Scientist: Burying a greasy side chain pays only if it fits, and burying a charge is costly without a partner. How does a nanobody strike that balance against the AlpA family phage regulatory protein from Alteromonas? I number each chain sequentially, without an antibody scheme.

The target is: MTHIPHLKILRKSEVAETLGISLSGVREKTVHGLLPPFISLGPKKIGYLSHEIQAVISALSVGQGDEEIRKLISELVGKRKQYSEAITQSLFRPVGAEL

The starting nanobody is: QVQLVESGGGLVQAGGSLRLSCAASGYTDDFLITGWFRQAPGKEREGVAAMLNVFGKTLYADSVKGRFTISRDKGKNTVYLQMDSLKPEDTATYYCAAINNFSAPLEGAHWGQGTQVTVSS

The two are predicted to dock like this:
Amino acid sequence: MTHIPHLKILRKSEVAETLGISLSGVREKTVHGLLPPFISLGPKKIGYLSHEIQAVISALSVGQGDEEIRKLISELVGKRKQYSEAITQSLFRPVGAEL
Amino acid sequence: QVQLVESGGGLVQAGGSLRLSCAASGYTDDFLITGWFRQAPGKEREGVAAMLNVFGKTLYADSVKGRFTISRDKGKNTVYLQMDSLKPEDTATYYCAAINNFSAPLEGAHWGQGTQVTVSS
Repeated sequence: MTHIPHLKILRKSEVAETLGISLSGVREKTVHGLLPPFISLGPKKIGYLSHEIQAVISALSVGQGDEEIRKLISELVGKRKQYSEAITQSLFRPVGAEL
Repeated sequence: QVQLVESGGGLVQAGGSLRLSCAASGYTDDFLITGWFRQAPGKEREGVAAMLNVFGKTLYADSVKGRFTISRDKGKNTVYLQMDSLKPEDTATYYCAAINNFSAPLEGAHWGQGTQVTVSS
């Protein structure tokens, strides 16, 4: 039932290629809340979640405007906590998983 | 192809320290999660510590919090587990794992061969 998307990191250049826009276009859209916030991967390294970028592409393909995109991004960001918790449960066997 | 090699295990008295290393060959920036697991004889493998690079988090099993520290070498494909205040119950084979799937993180994980840690009383 739970279908967690394939979680893959895209670098800024890969996002630009995927969206068909410039690197500065990726930065501008991110600043204006029209792309999901990037994730820090370490010192001076950032990336984007691939499934979040695909969701934005899907919204654009059906003509959704800026407000609809911002709401979508808010939902996507909210799910990040859910993924982190699910990963924690998978790695550190929850106490309630026993009989 | 990714290969993981653990090192730094050994025999140590209770209260002592060890530092485990996990060196990855063939590593790229694909690794979203690196973790340490352990398995004692007759017990199931359990998670010890993990770095969730994608979320900027480190996680620890309750049994090791405050005693163990996971870290990463900036310039190398190497992850460490600093183990302090060791107890006999920490005795186990320790494995590192590299994980690139969040929905089923242990399925398809890349595992090392393990390194033995033995803590005598």

Colleague: The structures and the direction of every binding change are computed, with no confirmation by measurement. Each step is compared with the reference, the best design so far. That begins as the starting nanobody, which has no reliable pose on the target.

Scientist: Does N53->G + K57->I, in the binder's CDR2, enhance binding?

Colleague: No, it reduces predicted binding. The pose remains uncertain, so contacts cannot say why.

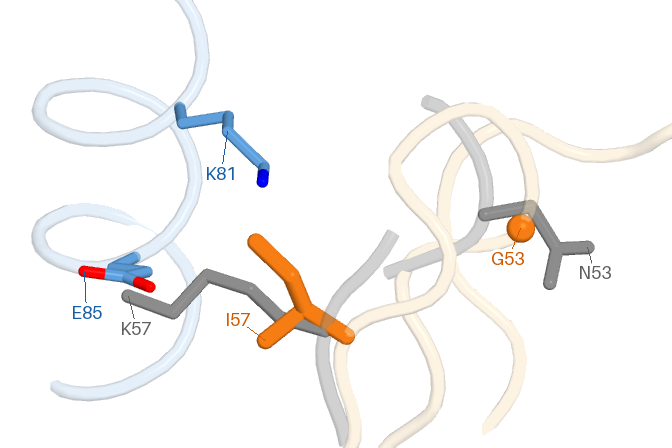
N53->G + K57->I near target K81 and E85, with the old binder laid onto the new pose; old side chains are gray, new ones orange and target residues blue. The close-ups each come from a single predicted structure, whose polar contacts are dashed; some don't hold up in repeat predictions, and the text doesn't count them.

Scientist: Does K57->L + L59->P, in the same loop, tighten or loosen the complex?

Colleague: Neither; the modelled complex is about as before, still without a settled pose. We keep the start.

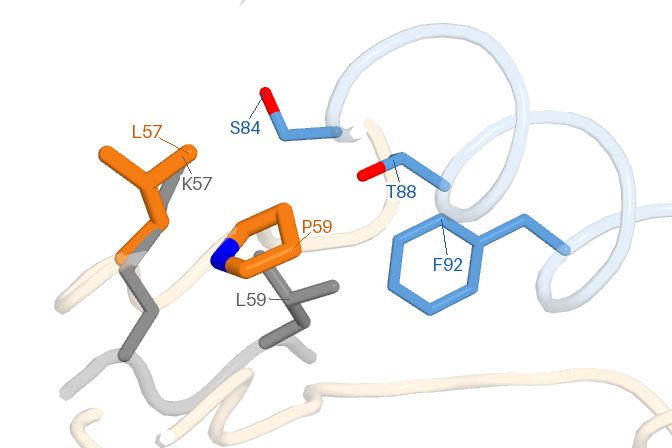
K57->L + L59->P near target S84, T88 and F92.

Scientist: Does L52->F + L59->P gain or lose affinity?

Colleague: The prediction shows no real gain or loss. Even with the added ring, the nanobody finds no definite placement.

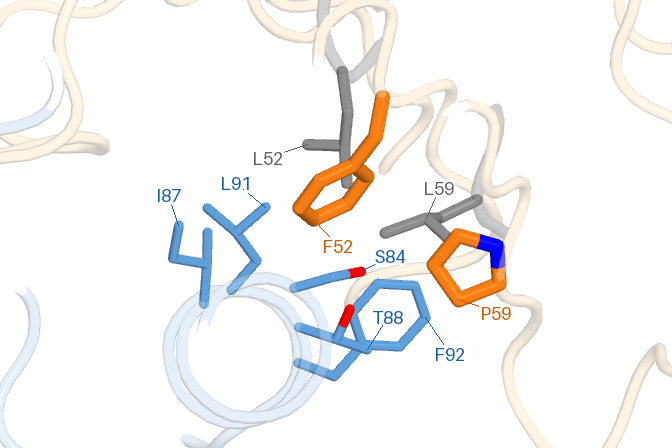
L52->F + L59->P near target I87, T88, L91 and F92.

Scientist: In CDR3, does S103->M + L106->S enhance binding?

Colleague: No, predicted binding is essentially unaltered, and the pose stays unresolved.

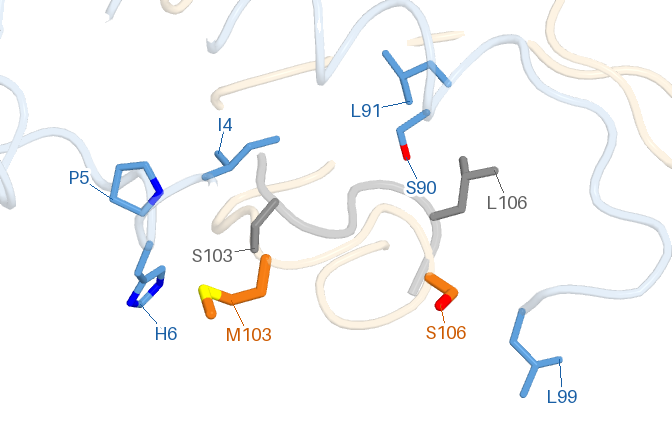
S103->M + L106->S near target I4, H6 and L91.

Scientist: Back in CDR2, does F55->M + K57->S + L59->Y tighten or loosen the complex?

Colleague: It loosens the modelled complex. There are no trustworthy contacts to explain that, and the start remains the reference.

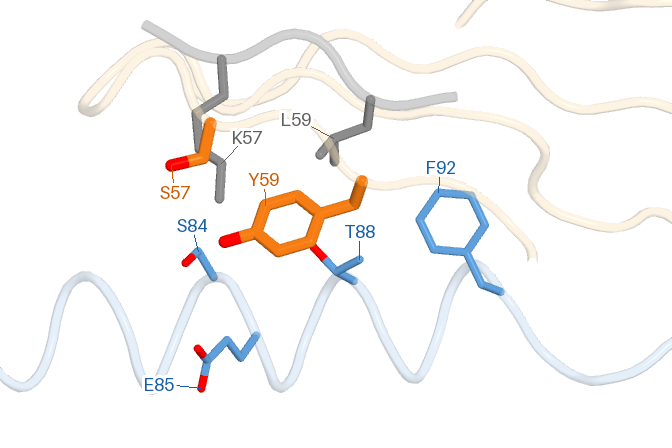
K57->S + L59->Y near target S84, E85, T88 and F92.

Scientist: What about affinity with N53->L in CDR2 and F102->G + A104->G in CDR3?

Colleague: It gains predicted affinity and becomes the reference, now with a credible pose. The binder's G102 forms a backbone-to-backbone hydrogen bond with target L7, while G104 brushes target H6 and L53 brushes target S40 and L41. Glycines may let CDR3 bend close enough to pair backbones, though no mutation is isolated here.

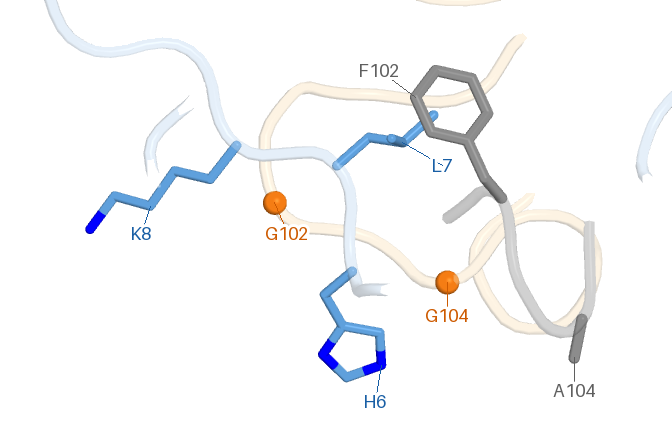
F102->G + A104->G near target H6, L7 and K8, with the old binder laid onto the new pose.

Scientist: The binder's D29, in CDR1, now makes a salt bridge with target R11. Its L53 has that light contact, and its F55 lies against target R80, Y83, S84 and I87. Does D29->E + L53->I + F55->L enhance binding?

Colleague: No, predicted binding falls and the pose becomes unreliable. The changes look conservative, but a longer acid, a shifted branch or a missing ring could each spoil the fit.

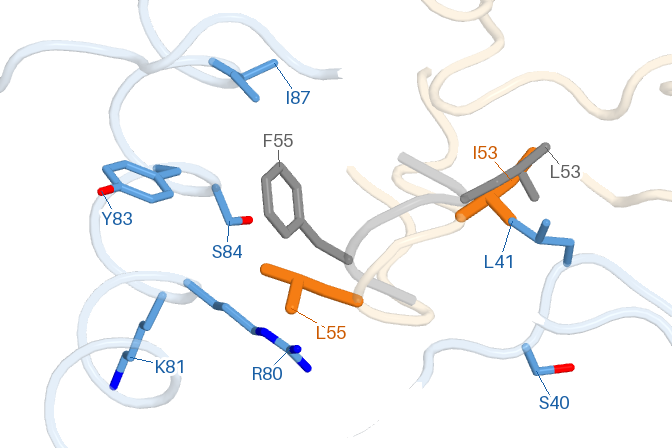
L53->I + F55->L near target S40, L41, R80, Y83 and I87.

Scientist: The binder's L32 rests on target L7, I9 and L41, and F55 on that same helix. Does L32->E + F55->V tighten or loosen the complex?

Colleague: It loosens the modelled complex greatly, leaving no dependable pose. Glutamate would put a charge among hydrocarbons, and valine is probably too short to cover the helix as the ring does.

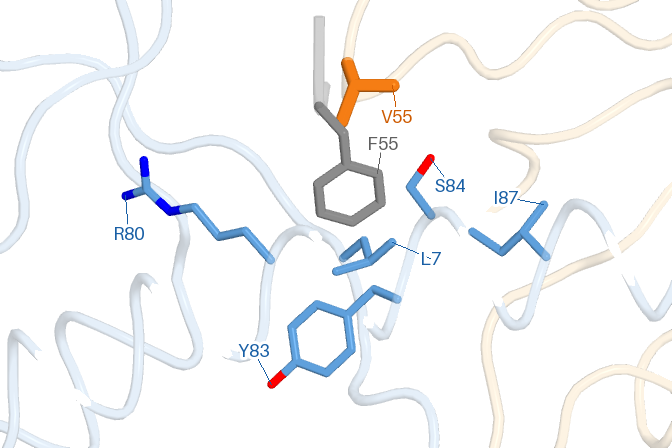
F55->V near target L7, R80, Y83, S84 and I87.

Scientist: The binder's V54 only grazes target L7, I9, I39, L41 and L49, next to F55 on the helix. Does V54->Y + F55->K gain or lose affinity?

Colleague: It loses a great deal of predicted affinity, and the pose is again uncertain. Tyrosine may crowd that hydrophobic hollow, while lysine would bring a positive charge near target R80.

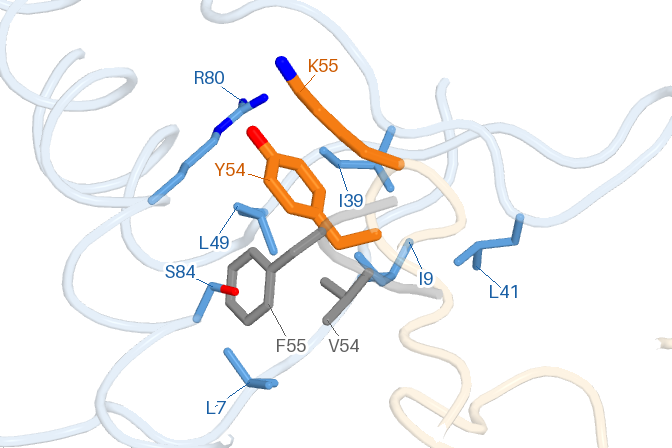
V54->Y + F55->K near target I9, I39, L49 and R80, with the variant laid onto the earlier design's pose.

Scientist: The binder's L59 sits against target T88 and F92, and its S103 skims target H6 and L7. Does L59->P + S103->N enhance binding?

Colleague: Yes, it enhances predicted binding, and both carry forward. Each new residue keeps the old partners, and the binder's G102 adds a backbone hydrogen bond to target H6. Proline may stiffen its stretch of chain while still offering a nonpolar face. It brought no gain in the earlier pairs, so any benefit probably depends on N103 or on an established pose.

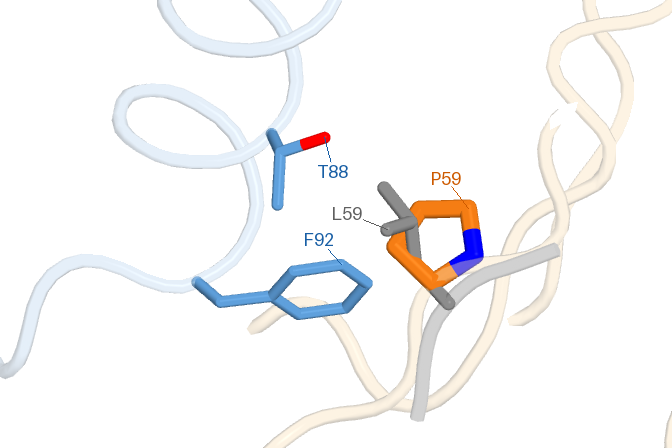
L59->P near target T88 and F92.

Scientist: With the binder's L32 on target L7, I9 and L41, and its K57 just reaching target S84, does L32->P + K57->R tighten or loosen the complex?

Colleague: Neither; the modelled complex is about as strong, so the reference stays. P32 keeps target L7 and I9 but loses L41, R57 hydrogen-bonds to target S84, and the binder's L53 and V54 pack more closely. However, its N101 lets go of target I9, and G102 loses the bond to H6. The gains and losses seem to cancel.

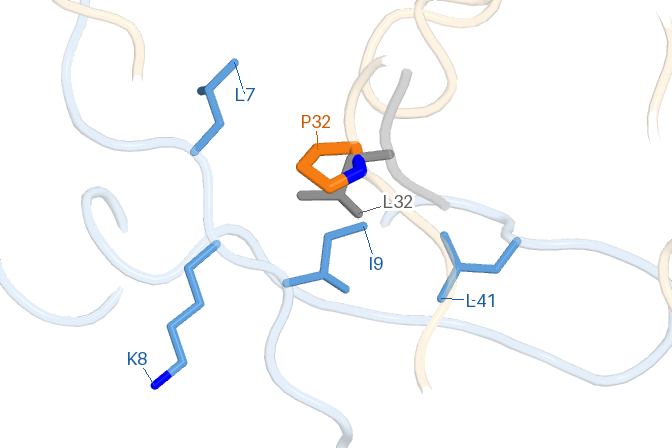
L32->P near target L7, K8, I9 and L41.

Scientist: The binder's V54 still grazes its hollow, N103 skims target H6 and L7, and F55 covers target L7, R80, Y83, S84 and I87. Does V54->F + F55->R + N103->D gain or lose affinity?

Colleague: It loses heavily in the prediction. F54 does pack against target I39, L49, Y83 and S84, but R55 hardly reaches R80 and S84, and D103 retains only a faint contact with H6. A ring at 54 apparently cannot make up for the other changes, which include an arginine beside the target's own.

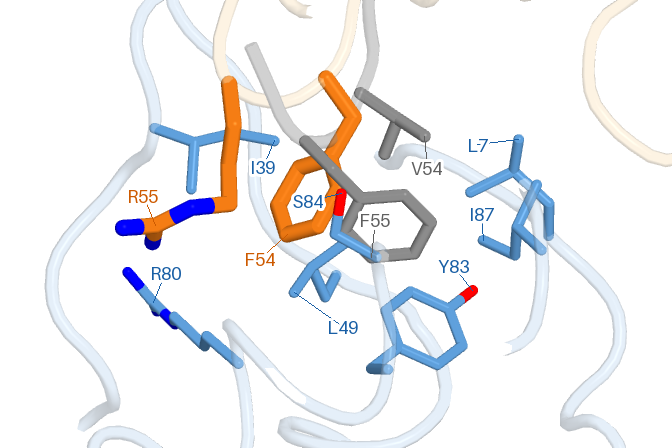
V54->F + F55->R near target I39, L49, R80, Y83 and I87.

Scientist: The binder's I33 shares target I87 with F55. Does I33->V + F55->L enhance binding?

Colleague: No, it sharply reduces predicted binding. V33 only brushes target I87 and L91, and L55 keeps R80 and S84 but loses L7, Y83 and I87. CDR3 also loses hydrogen bonds to target I9 and H6, despite some new contacts elsewhere. Shrinking both side chains probably leaves I87 poorly covered.

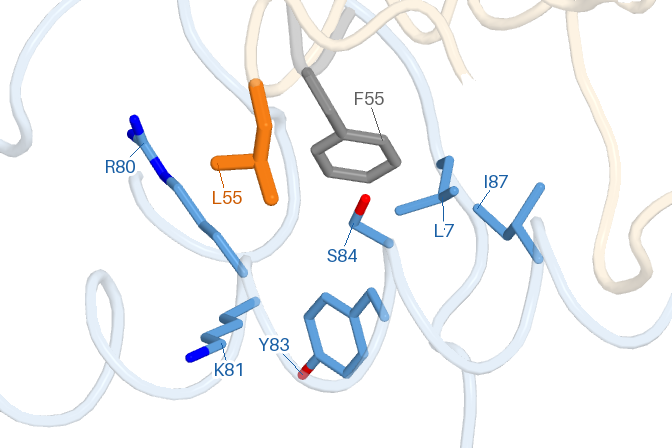
F55->L near target L7, R80, Y83, S84 and I87.

Scientist: The binder's T28, I99 and G108 have no lasting contact with the target. Does T28->D + I99->F + G108->D tighten or loosen the complex?

Colleague: It tightens the modelled complex, giving a new reference. F99 reaches target L91, and the binder's A50, L53 and V54 settle against target F92, L41 and L49 respectively, although N101 releases target I9. Neither aspartate makes steady contact. The extra hydrophobic packing may help, but I cannot separate the three mutations.

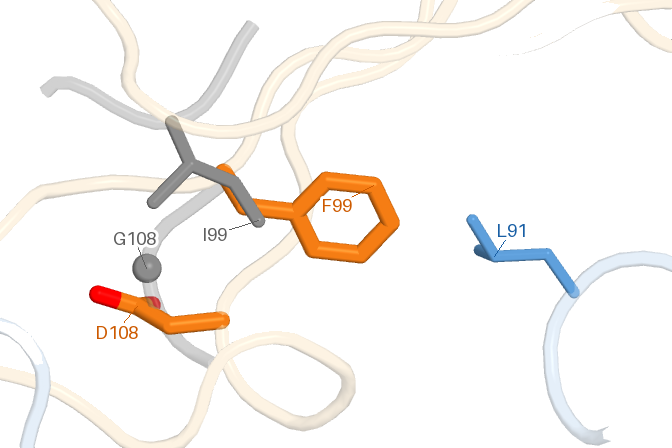
I99->F + G108->D with target L91.

Scientist: The binder's L32 now touches target L7 and I9, while its E107 has no steady partner. Does L32->I + E107->A gain or lose affinity?

Colleague: It loses predicted affinity, so both are dropped. I32 keeps the same partners, A107 has none, and the binder's N101 adds packing on target K8. Those contacts do not explain the loss.

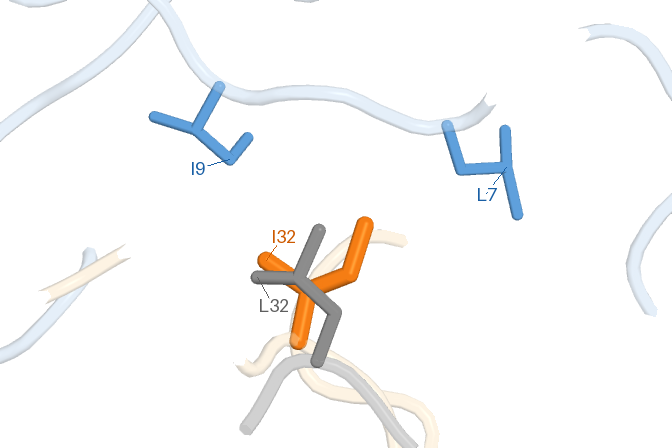
L32->I near target L7 and I9.

Scientist: The binder's L53 leans on target L41, and its K57 is at the edge of target S84. Does L53->N + K57->D enhance binding?

Colleague: No, it reduces predicted binding. D57 hydrogen-bonds to target S84, but N53 leaves L41 and only skims I39 and S40. As with R57, a bond to that serine comes with no net gain, and here giving up hydrophobic packing plausibly costs more.

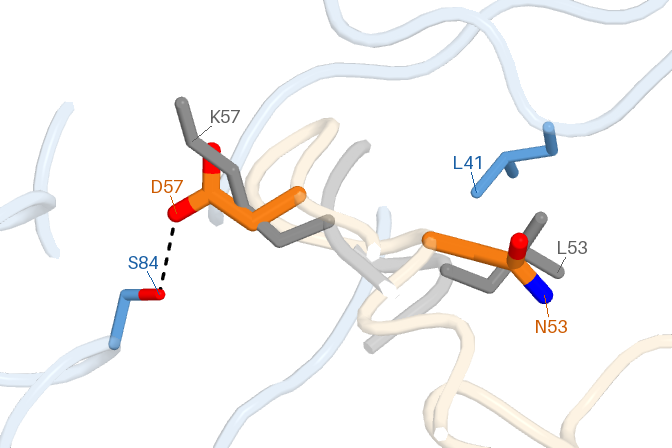
L53->N + K57->D near target L41 and S84.

Scientist: The binder's L32 remains on target L7 and I9, and its P105 contacts target I4 and I87. Does L32->I + P105->N tighten or loosen the complex?

Colleague: It tightens the modelled complex, and both are kept. I32 holds the same partners, while N105 has no steady contact. The binder's N103 now packs on target I4, N101 on K8 and V54 on I39. Removing proline may let CDR3 settle differently. Since I32 also appears in a weaker variant, the accompanying mutation seems to decide the result.

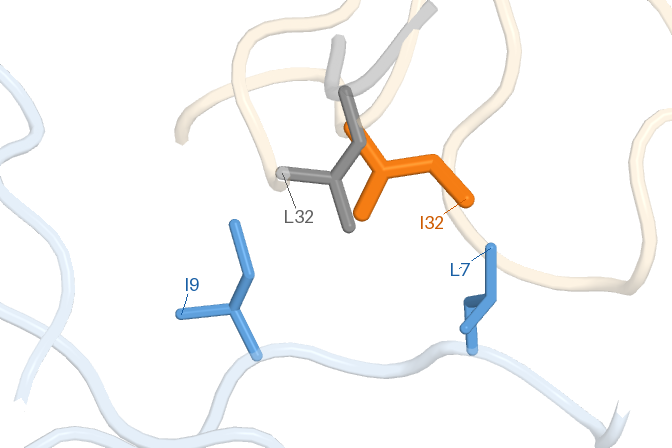
L32->I beside target L7 and I9.

Scientist: The binder's V54 sits on target I39 and L49, and its F99 on target L91. Does V54->I + F99->L gain or lose affinity?

Colleague: It gains predicted affinity and becomes the reference. I54 adds target L7 and I9 to its partners. L99 has no steady contact, and the binder's framework F37 also leaves target L91. One extra carbon at 54 probably fills the hollow better, and the ring at 99 is evidently dispensable in this setting.

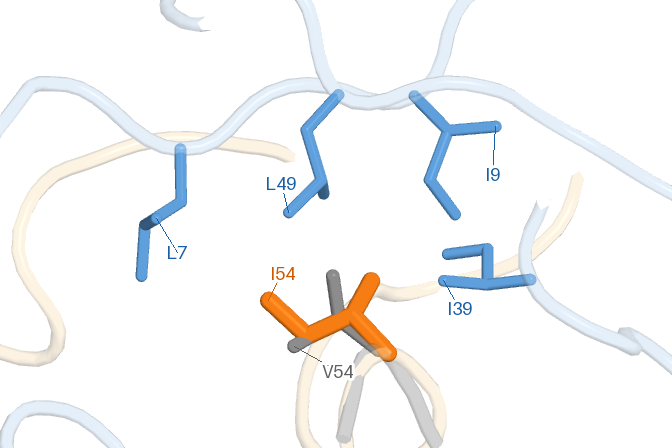
V54->I near target L7, I9, I39 and L49.

Scientist: Which design comes out best overall?

Colleague: This last one, predicted to bind far better than the start, with a confidently modelled interface. It carries T28->D + L32->I + N53->L + V54->I + L59->P + I99->L + F102->G + S103->N + A104->G + P105->N + G108->D.

Its sequence is: QVQLVESGGGLVQAGGSLRLSCAASGYDDDFIITGWFRQAPGKEREGVAAMLLIFGKTPYADSVKGRFTISRDKGKNTVYLQMDSLKPEDTATYYCAALNNGNGNLEDAHWGQGTQVTVSS

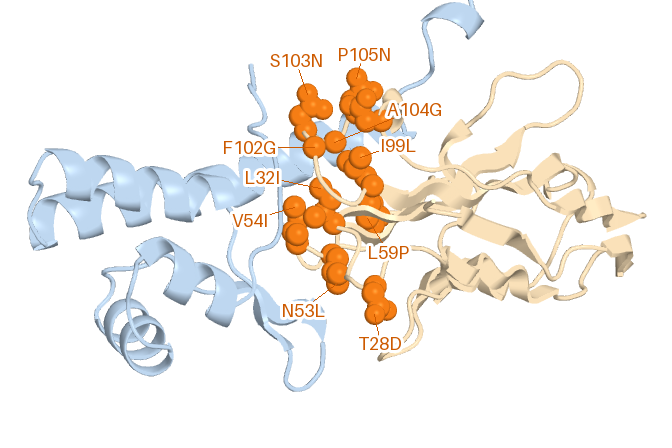
The whole final complex, with the target pale blue, the binder pale orange and side chains that differ from the start as orange spheres.

Scientist: So what does this target want from a binder?

Colleague: The predictions favor a closely fitted hydrophobic center. Medium aliphatic side chains at binder positions 32, 53 and 54 cover target L7, I9, I39, L41 and L49. The binder's F55 spans target L7 and the helix from R80 to I87, and its I33, L52, P59, A61 and L106 extend that cover across I87, T88, L91 and F92.

Around this center, they favor a glycine-bearing CDR3, with G102 pairing its backbone with target L7, and N101 and N103 lying along target I4, H6 and K8. The binder's acidic D29 and D30 meet target R11, with D30 also reaching K45, and its framework R72 hydrogen-bonds to the backbone of target L41.

They argue against a charge at binder position 32, a bulky ring at 54, and trading hydrophobic packing at 53 for a hydrogen bond at the rim. Above all, they favor keeping F55: every variant with a smaller, more flexible or charged residue there has weaker predicted binding, although each also carries other mutations.